Side-chain replacements in a minibinder against a bacteriocin immunity protein

The binder covered a largely helical surface of a bacteriocin immunity protein from Lactobacillales, together with neighbouring loops and the C-terminal tail. It was a minibinder of 69 residues in three helices. All structures and binding outcomes described here were computed, and none was measured.

Target sequence: MAQLKWYAGGQERGKVAVDLLTQLISELKASDDDNKKGLADLVQSFINEIKQGICAVPLSLSRLNIEVSNYLTTNQIVLSEKESKLFKEVAGLSQIRYGY

Starting binder sequence: DEDEEDEWENADYDLDEELDRLKRAHNKLKRLVKRQGLSEDSDVVWNYRQQKRDMKRLVKIVERIKKKQ

The two are predicted to dock like this:
């Protein structure tokens, strides 16, 4: 498995994030919950942002974490175990330090 | 650590504006967590606690970059 670094892997970190977020969207849509469909749309907007390279990936991921948390709280959504795991994996990407 | 600063300095976006967007979103989450009395076991509270640490770190990085300008 390739080693992840902020500087050396900014683009690589973005690719890992998009992969995880795509899996999260698939899980959210499988639930047939309208609130989770809206959450999937929010997550998709961040995928688009990351692919476009508009902002440094750590800033995009931090804002994603906050916006998703706001959405969950506002709509009283409880994530499944698999959805929660995927969300936490994405949140962990923003905490990986350069060089360790 | 210096490699991290180089990436941020070469960014093609407004660091102040993006940090401000992040601060506004964080303040909204803070109010929601306080008002609703959420369980310490919830995903939202867990993530809010991680976000506080991330926010402090990001603010310091942005301030350091601005001092170099």
């Amino acid at each position: 498995m390739a080693q992840l670094k902020w500087y050396a892997g900014g683009q690589e970190r973005g690719k890992v994030a998009v992969d995880l977020l795509t899996q999260l969207i698939s899980e959210l849509k499988a639930s047939d919950d309208d609130n989770k469909k809206g959450l999937a749309d929010l997550v998709q907007s961040f995928i688009n942002e990351i692919k476009q390279g508009i902002c440094a990936v750590p800033l995009s991921l931090s804002r994603l974490n906050i916006e998703v948390s706001n959405y969950l709280t506002t709509n009283q959504i409880v994530l499944s175990e698999k959805e929660s795991k995927l969300f936490k994996e994405v949140a962990g990407l923003s905490q990986i330090r350069y060089g360790y | 650590d210096e490699d991290e600063e180089d990436e941020w300095e070469n960014a093609d976006y407004d660091l102040d504006e993006e940090l401000d967007r992040l601060k506004r979103a964080h303040n909204k989450l803070k109010r929601l967590v306080k008002r609703q009395g959420l369980s310490e076991d919830s995903d939202v509270v867990w993530n809010y606690r991680q976000q506080k640490r991330d926010m402090k770190r990001l603010v310091k990085i942005v301030e350091r970059i601005k001092k170099k300008q």

Each round altered the running best, initially the starting binder, and was compared with it. Replaced residues always belonged to the binder.

Round 1 placed glutamate in place of Asp3 and alanine in place of Glu7, both in helix 1. The variant's predicted binding paralleled the running best. Glu7 had hydrogen-bonded to target Tyr98, whereas Ala7 made a backbone hydrogen bond with target Ala8, which the previously unengaged position 3 now grazed. Neither replacement was kept.

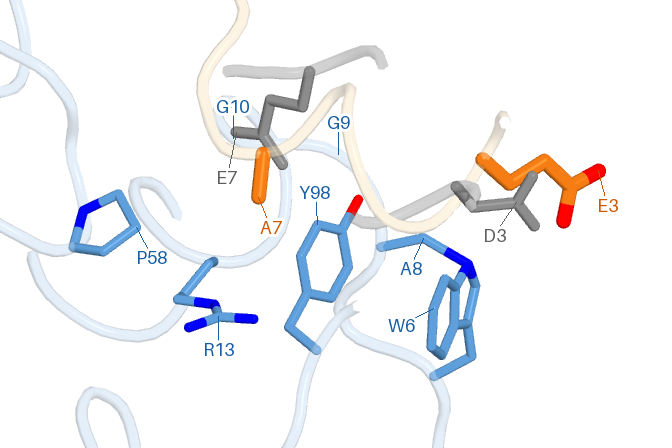
Ala7 and Glu3 near target Ala8, Arg13 and Tyr98, with the old binder overlaid on the new pose, old side chains gray, new ones orange and target residues blue. Throughout, dashed lines are the polar contacts of just the one model drawn; the text follows the consensus of the predictions, so the two can differ.

For the binder carrying proline in place of Glu2, in round 2, the modelled association was on par with the running best. Neither residue made steady contact from the start of helix 1, where proline is generally tolerated. Glu2 stayed.

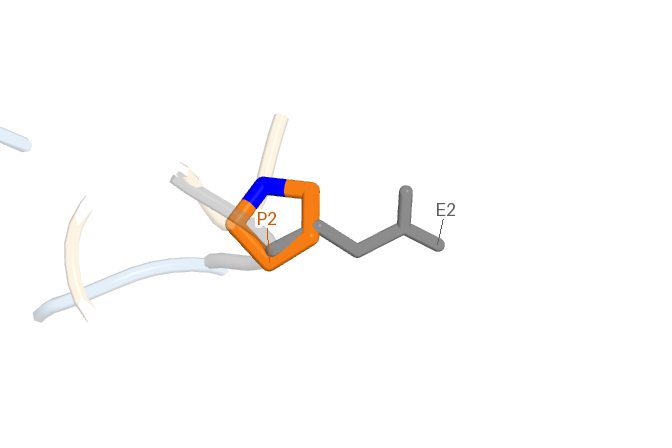
Proline in place of Glu2, with the old binder overlaid on the new pose and no target residue near enough to draw.

In round 3, the variant with phenylalanine in place of Trp8 was predicted to bind more strongly. Tryptophan had rested against target Pro58 and Leu59 from helix 1, and phenylalanine retained both while adding Ala56. The smaller ring may have fitted this nonpolar patch more closely. Binder Gln51 also gained a hydrogen bond to target Ser62. Phe8 was carried forward.

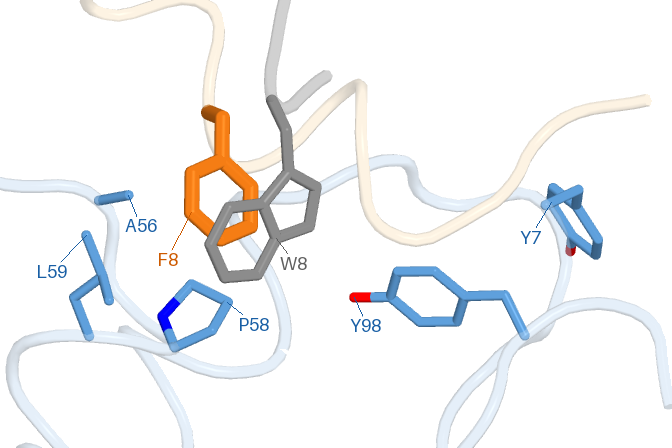
Phenylalanine in place of Trp8, beside target Ala56, Pro58 and Leu59.

With asparagine in place of Glu7, the round 4 variant underperformed the running best in predicted binding. In the Phe8 design, Glu7 formed a salt bridge with target Arg13 and lay against Gly10, Pro58 and Tyr98. The shorter, neutral asparagine held no steady contact and was discarded. Alanine had perhaps been tolerated earlier because that salt bridge had not yet formed.

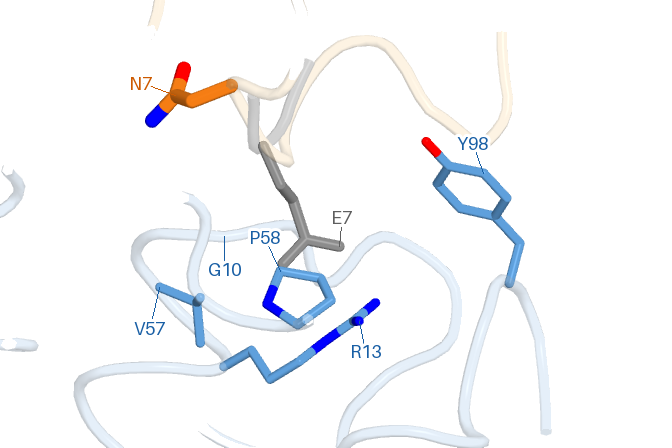
Asparagine in place of Glu7, near target Gly10, Arg13, Pro58 and Tyr98.

Round 5 put methionine in place of Tyr13, in the loop after helix 1, and the computed association was on par with the running best. Tyrosine had covered target Ile54, Cys55 and Ala56. Methionine kept Ile54 and Cys55 and added a backbone hydrogen bond with Ile54, while binder Ala11 took over Ala56. The ring seemed dispensable, but the replacement was not adopted.

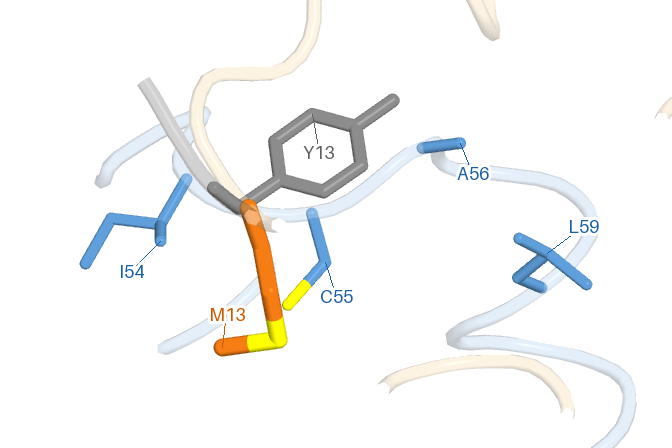
Methionine in place of Tyr13, beside target Ile54, Cys55 and Ala56.

The round 6 variant, with methionine in place of Asn10 in the same loop, was expected to bind far less strongly. Asparagine had made no steady contact. Methionine reached target Cys55 and Ala56, but the binder shifted, and its Glu7 lost target Gly10, Pro58 and the Arg13 salt bridge. The new nonpolar contact apparently came at the expense of helix 1 placement. Asn10 was retained.

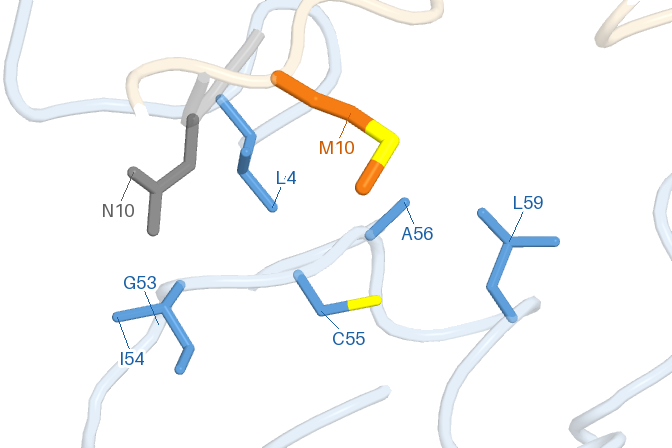
Methionine in place of Asn10, near target Cys55 and Ala56.

In round 7, glutamine in place of Glu18, in helix 2, gave predicted binding that outperformed the running best. Glutamate had touched target Cys55 while lying near the like-charged Glu49. Glutamine kept Cys55, added Leu59 and hydrogen-bonded to the Ala56 backbone. The amide plausibly helped by removing repulsion and supplying a hydrogen-bond donor of similar size. Gln18 was carried forward.

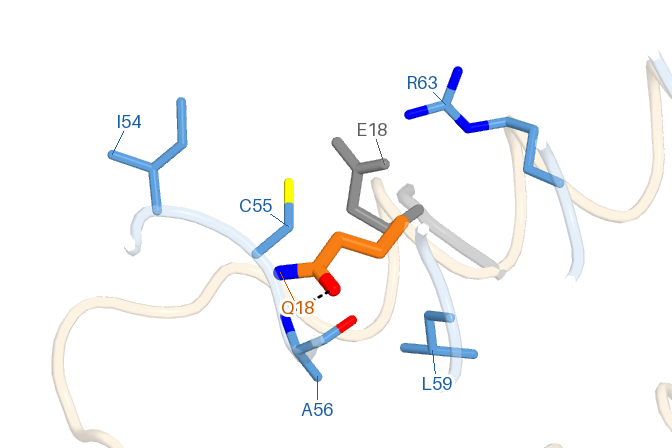
Glutamine in place of Glu18, beside target Cys55, Ala56 and Leu59.

Round 8 combined phenylalanine in place of His26, in helix 2, with asparagine in place of Asp54, in helix 3. The modelled association was favored over the running best. Both rings at position 26 leaned on target Ile66. Asn54 preserved the aspartate's hydrogen bond to target Ser62, added bonds to the Ser94 and Ile96 backbone, and touched Gln95. Binder Glu4 also engaged target Ile96 and Arg97. An amide can donate to backbone carbonyls, unlike a carboxylate, but the two replacements were not tested separately. Both were kept.

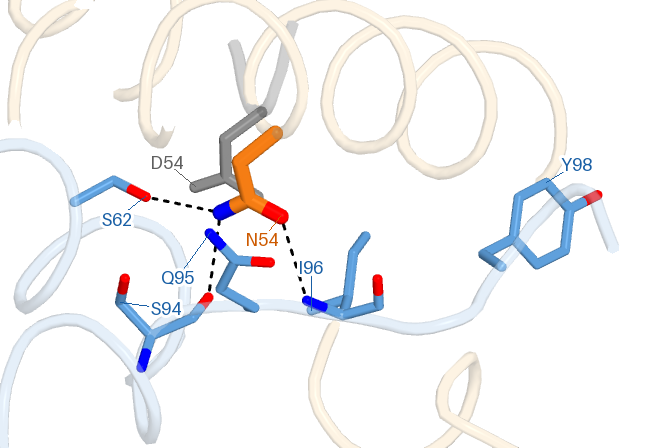
Asparagine in place of Asp54, near target Ser62, Ser94, Gln95 and Ile96.

With proline in place of Asp3, the round 9 variant was predicted to bind about as strongly. Aspartate had been unengaged, whereas proline met target Trp6 and Tyr7. These peripheral contacts brought no evident benefit, and Asp3 stayed.

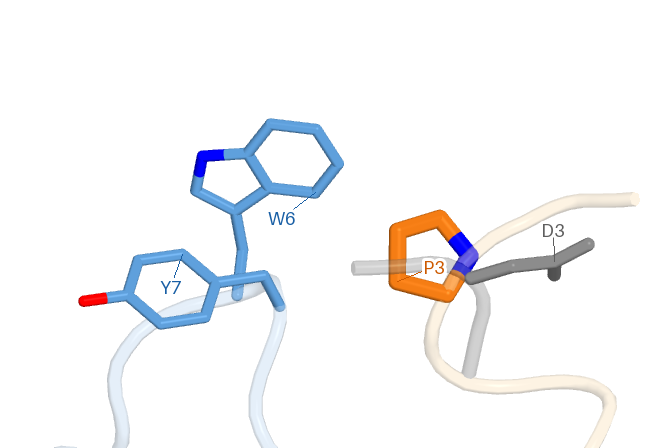
Proline in place of Asp3, beside target Trp6 and Tyr7.

Round 10 introduced glutamine in place of Arg64, late in helix 3, and computed binding underperformed the running best. Arginine had lain against target Tyr98, but glutamine made no steady contact. Binder Glu5 also left that ring, and Glu4 and Asn54 lost hydrogen bonds to the backbone of the target's tail. The long cationic side chain, well suited to an aromatic face, may have steadied this region. Arg64 was retained.

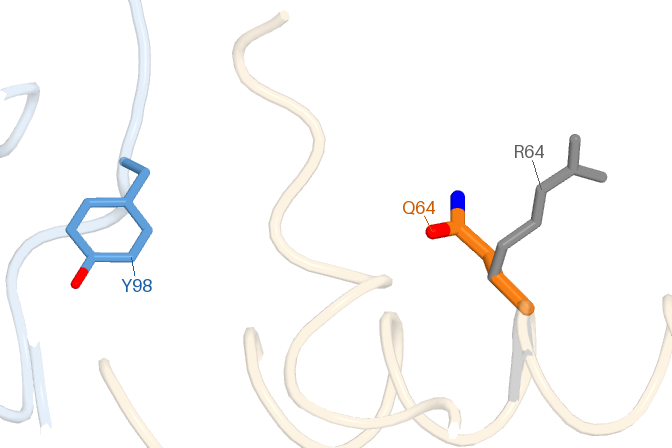
Glutamine in place of Arg64, near target Tyr98.

For the round 11 binder, carrying serine in place of Asp1 and glutamate in place of Arg21, predicted association was on par with the running best. Ser1 brushed target Arg97 and Tyr98 from the previously free N-terminus. In helix 2, Arg21 had touched the like-charged target Arg63, with which glutamate now formed a salt bridge. The contacts did not explain why this brought no gain. Neither replacement was kept.

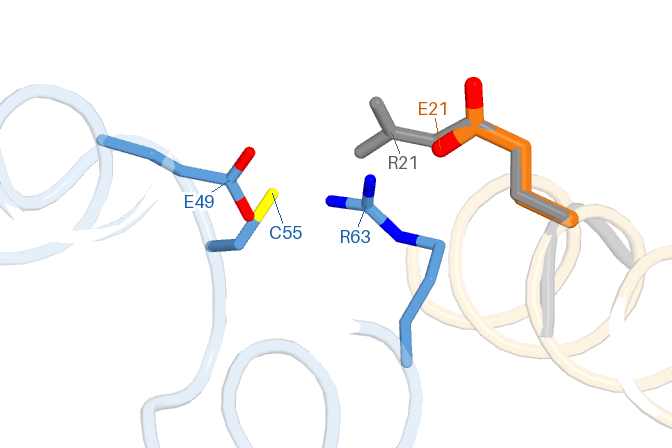
Glutamate in place of Arg21, near target Glu49, Cys55 and Arg63.

The round 12 variant, with tyrosine in place of Phe8 and arginine in place of Trp46, was expected to bind far less strongly. Tyrosine touched the same target residues as phenylalanine. Trp46, in helix 3, had covered target Lys88 and Ala91, whereas arginine held no steady contact. Binder Glu4 also lost hydrogen bonds to the target's tail. A hydroxyl on a nonpolar patch, a positive charge near Lys88, or both could have been responsible. The pair was discarded.

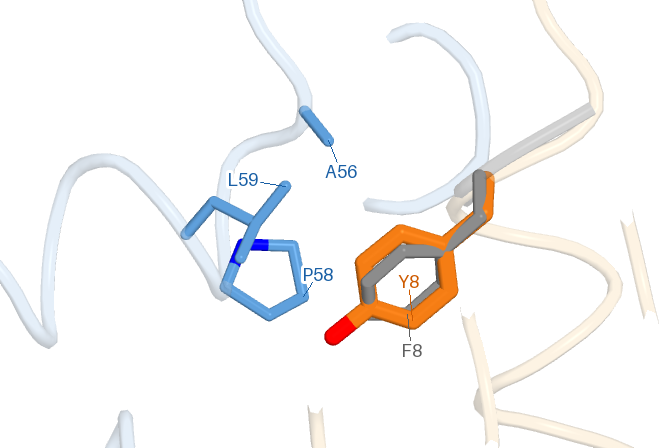
Tyrosine in place of Phe8, beside target Ala56, Pro58 and Leu59.

In round 13, leucine in place of Gln50, in helix 3, gave modelled binding that outperformed the running best. Glutamine had hydrogen-bonded to target Gln95. Leucine instead nestled against Gln95 and Ala91, as binder Trp46 drew back from the latter. Binder Asn47 and Gln51 gained hydrogen bonds to target Asn65. Nonpolar contact here, with the adjusted bonding nearby, seemingly outweighed the lost bond. Leu50 was carried forward.

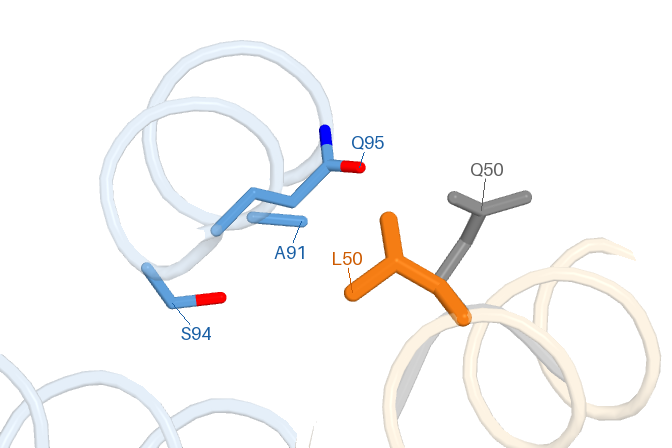
Leucine in place of Gln50, beside target Ala91, Ser94 and Gln95.

For the binder carrying arginine in place of Glu7, in round 14, predicted association was disfavored relative to the running best. Glutamate had paired with target Arg13 and touched Gly9, Gly10 and Pro58. Arginine touched Trp6 and set its positive charge beside Arg13, while binder Glu4 and Glu5 lost contacts with target Tyr98. As with asparagine, loss of the established salt bridge was a likely cause. Glu7 stayed.

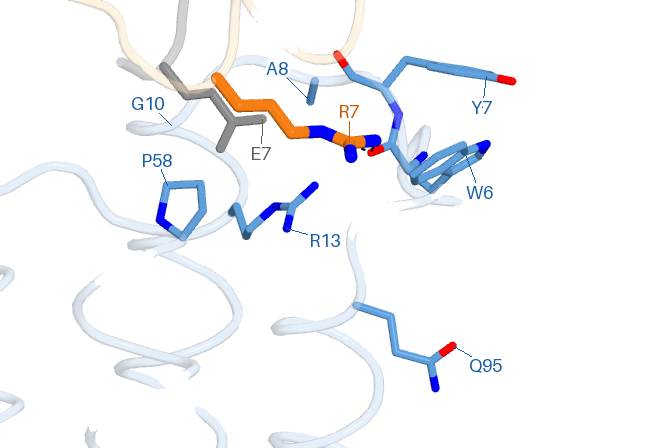
Arginine in place of Glu7, near target Trp6, Gly10, Arg13 and Pro58.

The round 15 variant, with glycine in place of Tyr13 and glutamate in place of Trp46, was computed to bind about as strongly. Glycine gave up the ring's contacts but made a backbone hydrogen bond with target Ile54, and binder Ala11 covered target Cys55 and Ala56, much as in round 5. Trp46 by then only skimmed target Lys88 and Ala91, and glutamate skimmed Lys88, so little was apparently lost. Neither replacement was adopted.

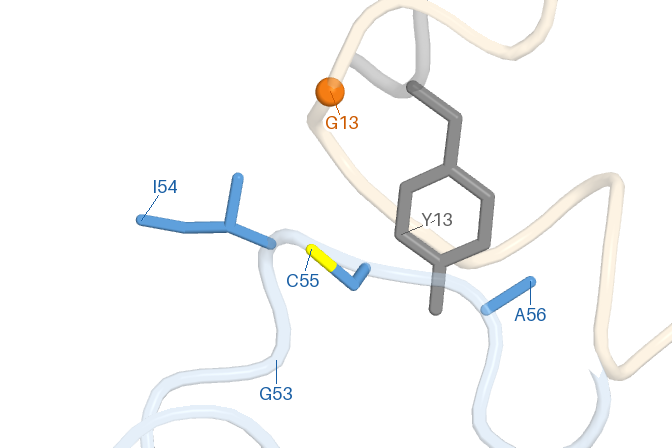
Glycine in place of Tyr13, near target Gly53, Ile54, Cys55 and Ala56.

With methionine in place of Arg21, in round 16, predicted binding paralleled the running best. Methionine kept the contact with target Arg63 without the like charge, although binder Asn47 and Gln51 lost their hydrogen bonds to target Asn65. Together with round 11, this suggested that charge at position 21 mattered little. Arg21 remained.

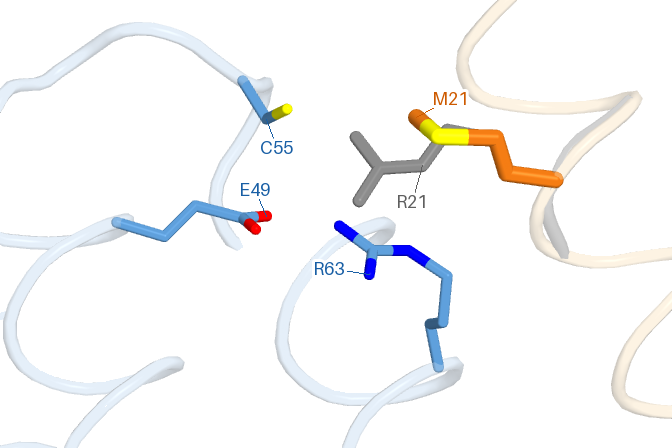
Methionine in place of Arg21, near target Glu49, Cys55 and Arg63.

The best design overall came from round 13 and carried Phe8, Gln18, Phe26, Leu50 and Asn54. Its predicted binding was far better than that of the starting binder, and its interface was modelled with confidence.

Final binder sequence: DEDEEDEFENADYDLDEQLDRLKRAFNKLKRLVKRQGLSEDSDVVWNYRLQKRNMKRLVKIVERIKKKQ

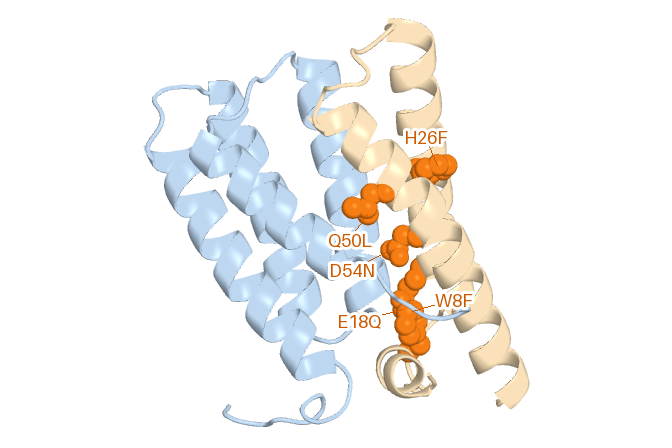
The final complex, with the target pale blue, the binder pale orange and side chains differing from the start shown as orange spheres.

Overall, the predictions favored nonpolar side chains at two sites: phenylalanine at binder position 8, over target Ala56, Pro58 and Leu59, and leucine at position 50, against target Ala91 and Gln95. Binder Leu22, Phe26 and Leu29 surrounded target Ile66, although none was varied alone. Neutral amides were favored where the target offered its backbone, with Gln18 at target Ala56 and, as part of a paired replacement, Asn54 at target Ser94 and Ile96. The models also preferred glutamate at position 7, facing target Arg13, and arginine at position 64, against target Tyr98. Binder positions 2, 3, 13 and 21 appeared permissive. The predictions argued against an acid at position 18, asparagine or arginine at position 7, glutamine at position 64, methionine at position 10, and the combination of Tyr8 with Arg46.